Mutations in a nanobody against a Rhodococcus DUF3263 domain-containing protein

Target, the DUF3263 domain-containing protein from Rhodococcus: MNATELSILEMEKRYYQYASSKEEAIRNELSLSPIRYYQKLASIIDNPEVIAAEPVLTGRLRRIRDRASERRCHRPRSA

Starting nanobody, numbered sequentially along the chain: QVQLQESGGGLVQAGGSLRLSCAASGSSTSGFFFGWYRQAPGKLRELVAAITPRGVAAYADSVKGRFTISRDNAKNTVYLQMNSLKAEDTAVYYCNAEDVLSPVDYDYWGQGTQVTVSS

Predicted starting complex, target first:
């Protein structure tokens, strides 16, 4: 795990009531675009070391990612 | 392109303090993430502290409350203040710089500085 990954993981442990507040924190604290942040986060939550250290957090984030992927495929859930 | 040079390592008694410096040269690193890593003999290298371009710090659990990372962008230098040192902190400490703004992620490593904590 590197410095960028640790910093992103620490940000994911925080609670944000609004998505815009999280995006502002991403830009101001990490100097990353939200797009770049979420690209890196997607790789982090598949890292076995991170999964072992944060099984609840990574499990939840992977589930959120998988739901978004299902919607993008434009395939309705069964009838 | 970017060269990193650590300094400030040495021999210190348990309970003591040391301050490591990482001087960067070659080009500006103001947009870089920095990390301090350590490697003890026979162990994997581990990240102990990280700092964002904006100065936001994060730490490994093993050093929280004892180590403080900081940066001085005007001097192009990153510091690690190590307090309440323990024998388990004995390792070679490496500075790492990450350029996350380019399309291809690059990182740079220093040569390391030895920290030895005697009990």
């Amino acid at each position: 795990m590197n410095a960028t990954e640790l910093s992103i993981l620490e940000m994911e442990k925080r609670y944000y009531q609004y998505a815009s507040s999280k995006e502002e924190a991403i830009r101001n604290e990490l100097s990353l675009s939200p797009i770049r942040y979420y690209q890196k986060l997607a790789s982090i939550i598949d890292n076995p070391e991170v999964i072992a250290a944060e099984p609840v957090l990574t499990g939840r984030l992977r589930r959120i990612r998988d739901r978004a992927s299902e919607r993008r495929c434009h395939r309705p859930r069964s009838a | 392109q970017v060269q990193l040079q650590e300094s400030g390592g040495g021999l210190v008694q348990a309970g003591g303090s040391l301050r490591l410096s990482c001087a960067a040269s070659g080009s500006s690193t103001s947009g870089f993430f920095f990390g301090w890593y350590r490697q003890a003999p026979g162990k994997l290298r581990e990240l102990v502290a990280a700092i964002t371009p904006r100065g936001v710090a994060a730490y490994a659990d093993s050093v929280k409350g004892r180590f403080t990372i900081s940066r001085d962008n005007a001097k192009n230098t990153v510091y690690l203040q190590m307090n309440s040192l323990k024998a388990e902190d004995t390792a070679v400490y490496y500075c790492n710089a990450e350029d996350v703004l380019s399309p291809v992620d690059y990182d740079y490593w220093g040569q390391g500085t030895q920290v030895t904590v005697s009990s």

All structures and outcomes here came from comparing computed models of the complex, and none was measured.

1. Swapped into the starting nanobody, F33W+T52A was predicted to impair binding. It enlarged an aromatic ring in CDR1 and removed a hydroxyl from CDR2. Neither the start nor the variant could be placed on the target with confidence, so there were no reliable contacts to explain the loss. The start remained the running best.

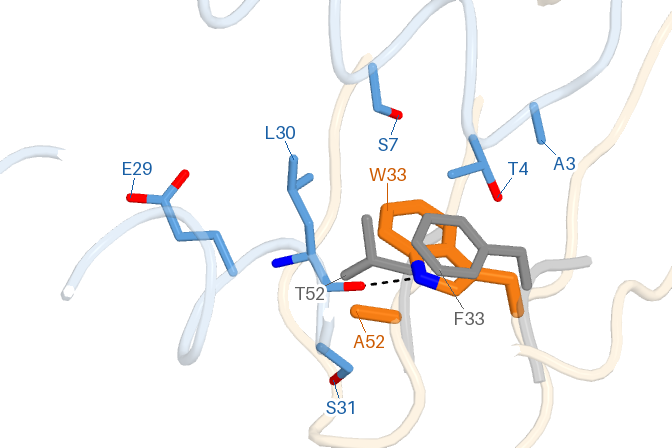
F33W+T52A, with old side chains in gray, new ones in orange, and target A3, T4, S7, E29, L30 and S31 in blue. Dashes in these pictures mark polar contacts in a single prediction; the discussion ignores those that don't recur across predictions.

2. Per the model, F33D+F34I lowered affinity for the target. Two neighboring CDR1 phenylalanines gave way to a short acid and a branched aliphatic residue. The docking was still uncertain, so the cost could not be traced to any interaction, and both mutations were dropped.

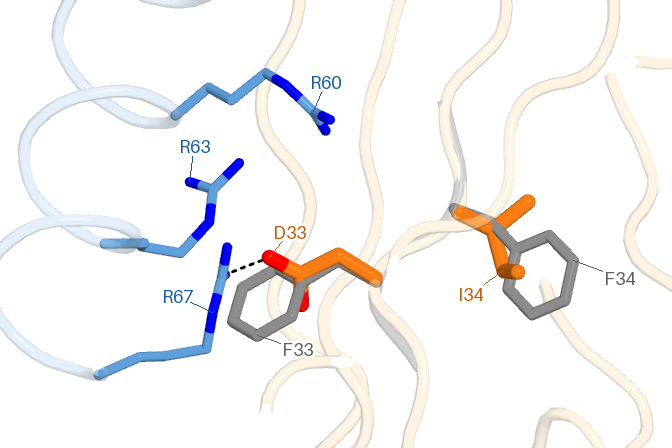
F33D+F34I with target R60, R63 and R67, the old binder laid onto the new pose.

3. In the G35N+R54F variant, the modelled association with the target was weaker than in the running best. An amide replaced a glycine at the end of CDR1, and CDR2 traded a positive charge for an aromatic ring. With no dependable pose, the effects of the two could not be told apart.

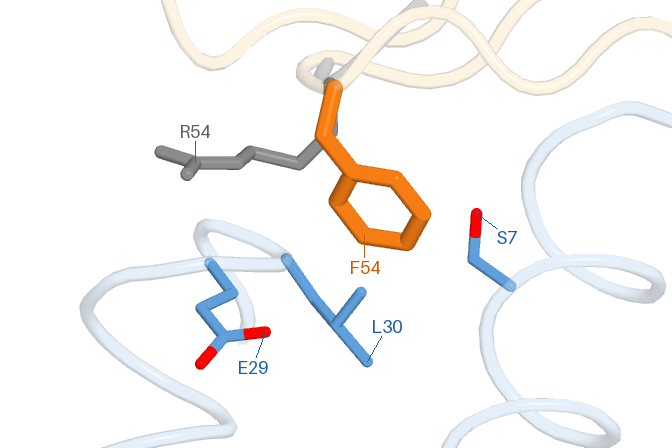
R54F with target S7, E29 and L30, the old binder superposed on the new pose.

4. For V100L, the computed effect on binding was unfavorable. This conservative mutation lengthened a hydrophobic CDR3 side chain by one carbon. The nanobody again found no well-defined site, leaving the result without a structural explanation, and V100 stayed.

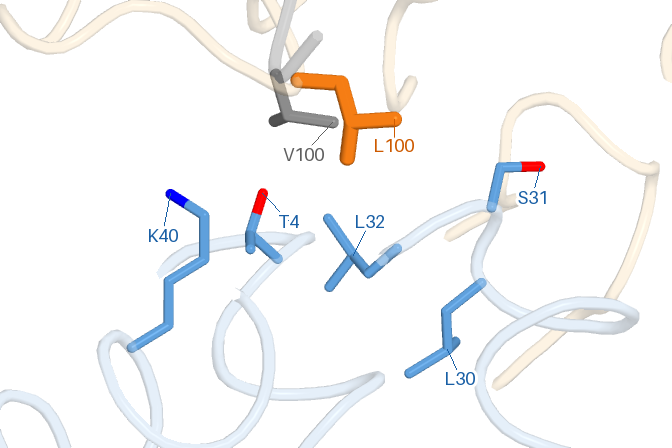
V100L shown with target T4, L30, S31, L32 and K40.

5. Next came A58G+E98Q, whose predicted binding was weaker than that of the running best. It took a methyl group out of CDR2, which generally loosens the backbone, and neutralized an acid in CDR3. The placement was too uncertain to say whether either change mattered at an interface.

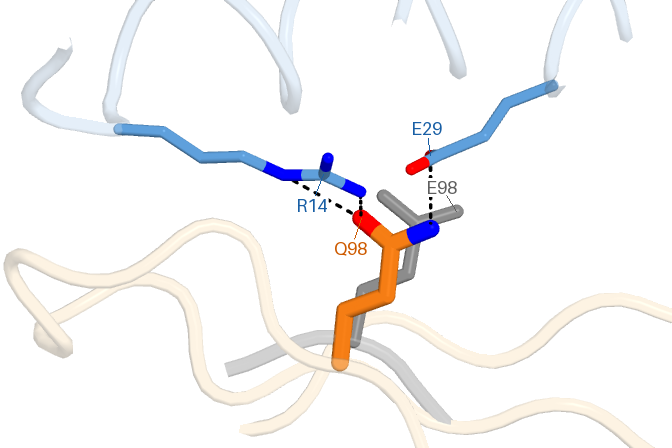
E98Q with target R14 and E29, the old binder overlaid on the new pose.

6. The A58M+D105G variant was expected to lose affinity. Here binder position 58 received a long, flexible hydrophobic side chain, while CDR3 lost a different acid. No trustworthy complex emerged to account for the decline, and the starting sequence was still the running best.

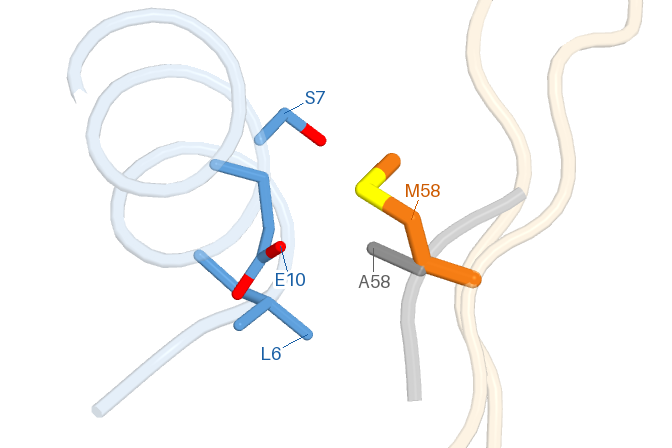
A58M shown with target L6, S7 and E10.

7. Introduced into the running best, A58N greatly boosted predicted binding. The nanobody now settled into a well-defined pose, with N58 in CDR2 lying against target L6 and E10, one helical turn apart. As a lone mutation, it earned the credit outright. A neutral amide plausibly suited this mixed surface, reaching farther than alanine toward the leucine while remaining polar enough to sit beside the glutamate. This variant became the running best.

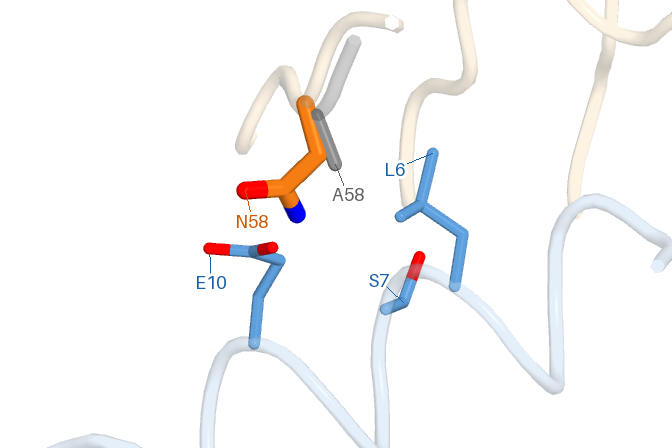
A58N shown with target L6, S7 and E10.

8. According to the model, Y59L+S102G raised affinity by a wide margin. In CDR2, Y59 had only grazed target L6, and L59 made no lasting contact. In CDR3, S102 had merely brushed target R36, whereas G102 hydrogen-bonded to it through its backbone. Binder E98 also came to rest against target A3. Glycine's conformational freedom may have let the loop turn its backbone toward the arginine, although neither mutation was tested alone. Both were carried forward with A58N.

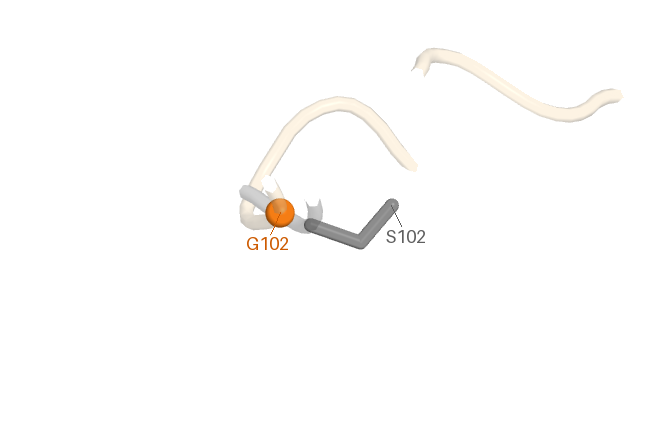
S102G, with no target residue close enough to be drawn.

9. With N58A+G102S, the computed hold on the target was far weaker than in the running best. These two reversions left Y59L as the only difference from the start, and the pose became uncertain again. Neither the packing of binder N58 against target L6 and E10 nor the bond from binder G102 to target R36 had a reliable replacement. Evidently L59 could not sustain the modelled complex by itself, and the reversions were discarded.

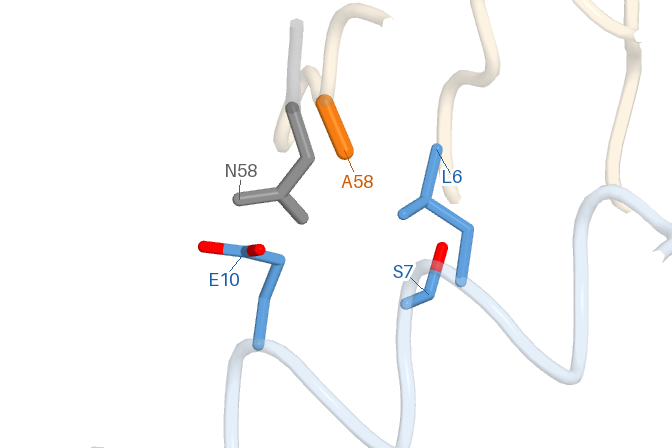
N58A shown with target L6, S7 and E10.

10. The effect of P53N on binding was predicted to be unfavorable. P53 in CDR2 had rested against S31 in a target loop. The asparagine formed a hydrogen bond to that serine, but over in CDR3, V100 lost its contact with target K40. Proline's rigidity may have helped set how the nanobody sat, and a new hydrogen bond often gains little when both partners must give up water to form it. P53 was retained.

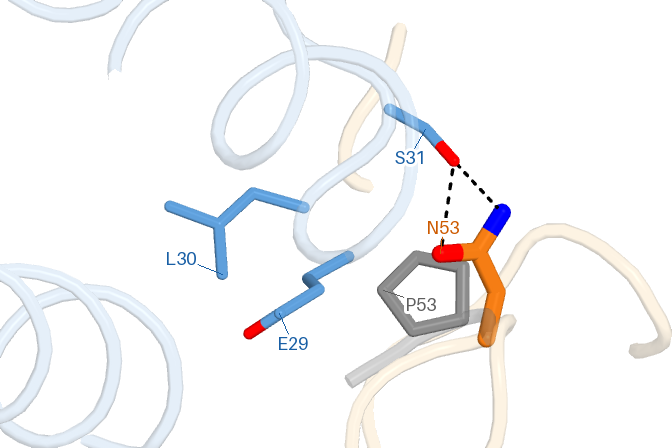
P53N shown with target E29, L30 and S31.

11. When R54D was assessed, its modelled binding fell far below that of the running best. R54 in CDR2 had lain along target N28 and E29 and hydrogen-bonded to the N28 backbone. Aspartate still touched both residues but made no such bond. The likelier problem was charge, since the mutation put a carboxylate beside target E29 and near the C-terminal end of a helix, where exposed carbonyls also tend to disfavor an acid. The running best was unchanged.

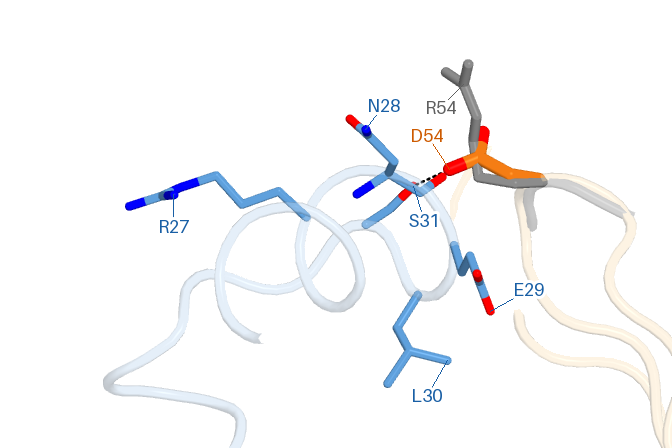
R54D shown with target R27, N28, E29, L30 and S31.

12. The R54L+V100Y variant was predicted to lose a great deal of affinity. Leucine removed the positive charge and hydrogen-bond donor that CDR2 had presented to target N28 and E29. Tyrosine put a large ring where the compact V100 of CDR3 had met target K40. The complex could no longer be modelled reliably, so lost polarity, added bulk or both could have been responsible. Neither mutation was kept.

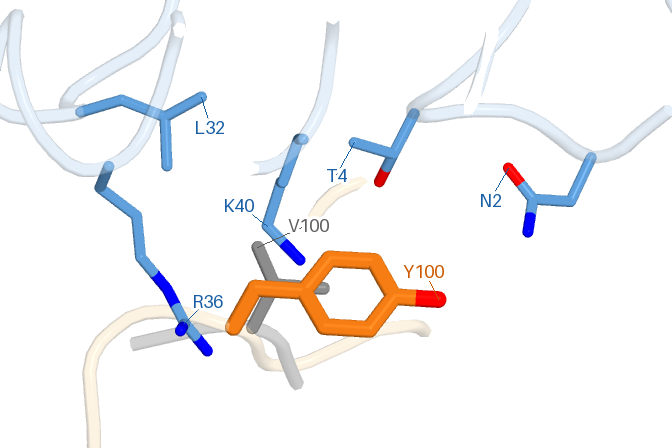
V100Y shown with target N2, T4, L32, R36 and K40.

13. Placed in the running best, N58D severely impaired predicted binding. Binder N58 had sat against target L6 and E10, and with aspartate there the nanobody had no settled position. The two side chains are nearly identical in size and shape, which made this an informative comparison. Repulsion from target E10, together with loss of the amide's donor group, was the natural inference. N58 stayed.

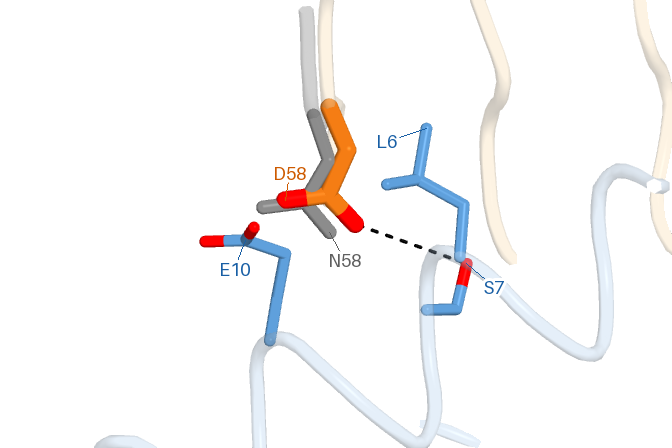
N58D shown with target L6, S7 and E10.

14. By the model's estimate, E98Q+V100A reduced affinity. E98 in CDR3 had nestled against target N2 and A3, hydrogen-bonding to the backbone of A3 and T4 and to the T4 side chain. Q98 kept the interactions with N2 and T4 but lost those with A3. At binder position 100, valine's packing against target K40 gave way to a hydrogen bond from the alanine backbone. Elsewhere, binder F33 came off target A3, and the bonds from binder R54 and G102 to target N28 and R36, respectively, disappeared. A carboxylate is well suited to the exposed backbone amides at the start of a helix, so glutamine may have been a poorer cap, though V100A could also have contributed. The pair was set aside.

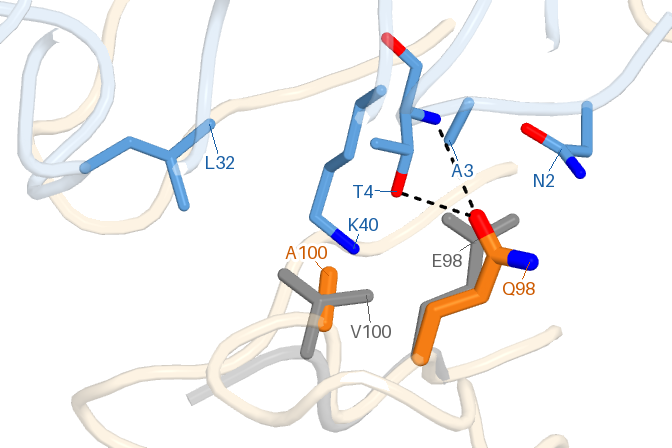
E98Q+V100A shown with target N2, A3, T4, L32 and K40.

15. In the F33Y+T52I variant, predicted binding was much weaker than in the running best. F33 in CDR1 had covered target A3, T4, S7 and L30; tyrosine lost S7 and added a hydrogen bond to the L30 backbone. T52 in CDR2 had touched target L30 and bonded to the E29 backbone, whereas isoleucine, lacking a hydroxyl, could only lean on the two. Binder Y37 gained a bond to the target A3 backbone, and binder L47 and V100 picked up target M1 and L32, respectively. However, binder P53 left target S31, and binder E98 lost both its packing against target N2 and its bond to the A3 backbone. The larger side chains seemed to have shifted the whole interface to a poorer fit despite the new contacts. Their separate roles were unresolved, and neither was adopted.

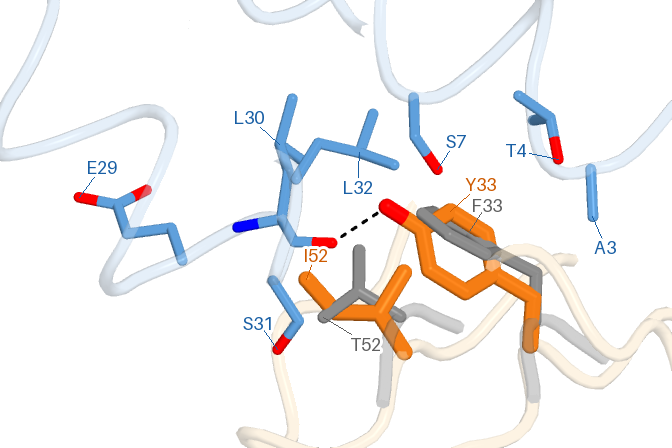
F33Y+T52I shown with target A3, T4, S7, E29, L30, S31 and L32.

16. For R54K+G55S, the calculated effect on binding was favorable. K54 in CDR2 gave up arginine's hydrogen bond to the target N28 backbone, but stayed against N28 and E29 and also reached S31. Binder position 55 made no persistent contact as either glycine or serine. That hydrogen bond was thus dispensable here, consistent with a positive charge near target E29 mattering more. Serine might have helped by restricting the loop, so the gain belonged to the pair, and both entered the running best.

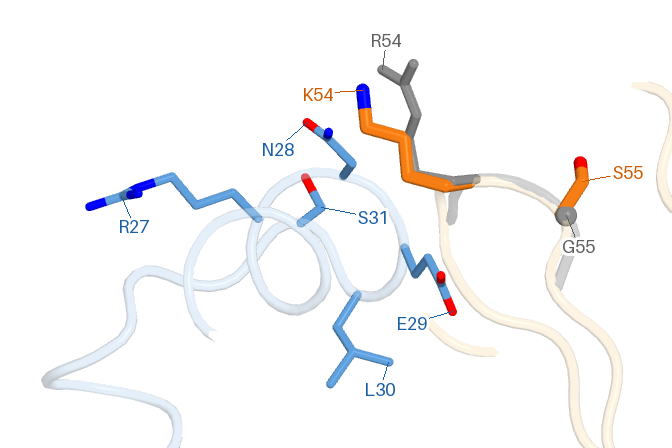
R54K+G55S shown with target R27, N28, E29, L30 and S31.

17. Next came T52R, whose computed binding was far weaker than that of the running best. Binder T52 had tucked against target L30 while hydrogen-bonding to the E29 backbone, and with arginine the pose was no longer well defined. A site that close to the target's main chain probably had little room for so long a side chain, however attractive the nearby glutamate might seem. T52 was kept.

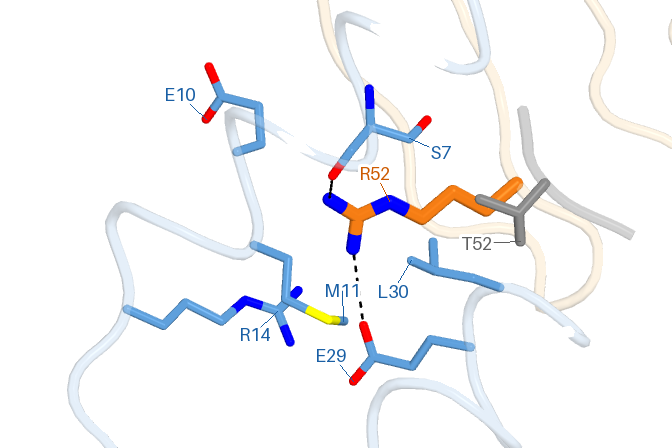
T52R shown with target S7, E10, M11, R14, E29 and L30.

The best design overall carried R54K+G55S+A58N+Y59L+S102G, had a confidently modelled interface, and was predicted to bind far better than the start: QVQLQESGGGLVQAGGSLRLSCAASGSSTSGFFFGWYRQAPGKLRELVAAITPKSVANLADSVKGRFTISRDNAKNTVYLQMNSLKAEDTAVYYCNAEDVLGPVDYDYWGQGTQVTVSS

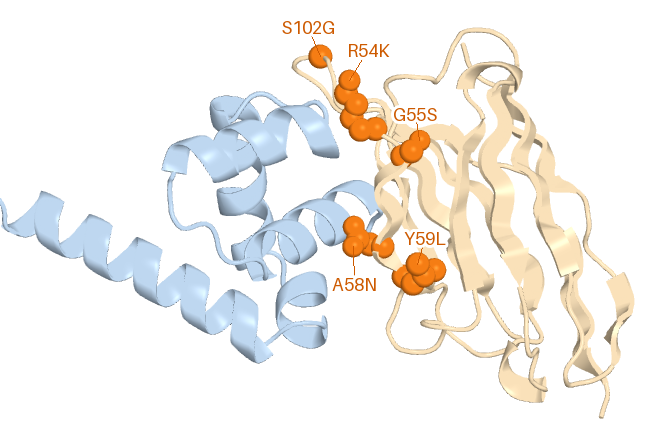
The whole final complex, with the target in pale blue, the binder in pale orange and the side chains that differ from the start as orange spheres.

Taken together, the predictions favored a neutral amide at binder position 58, against target L6 and E10. This was the clearest preference, since single mutations put asparagine far ahead of both alanine and aspartate. Along target N28 to S31, they favored a CDR2 with a small hydroxyl-bearing residue at 52, proline at 53 and a long basic side chain at 54, with binder V56 also resting on target E29.

In the final model, the ring of binder F33 spanned target A3, T4, S7, L30 and L32, while framework L47 met target N2 and L6, and binder A50 met target A3. The favored CDR3 offered the E98 carboxylate to the helix start at target A3 and T4, the compact V100 to target K40, and the G102 backbone to target R36. Binder D105 formed salt bridges with both of those basic residues. These preferences were less certain, because they rested largely on modelled contacts and paired mutations.

The predictions argued against acids at binder positions 54 and 58, each of which faced a target glutamate, and against arginine at 52. More tentatively, they disfavored extra bulk at binder positions 33 and 100, and loss of the charge at 54 or 98.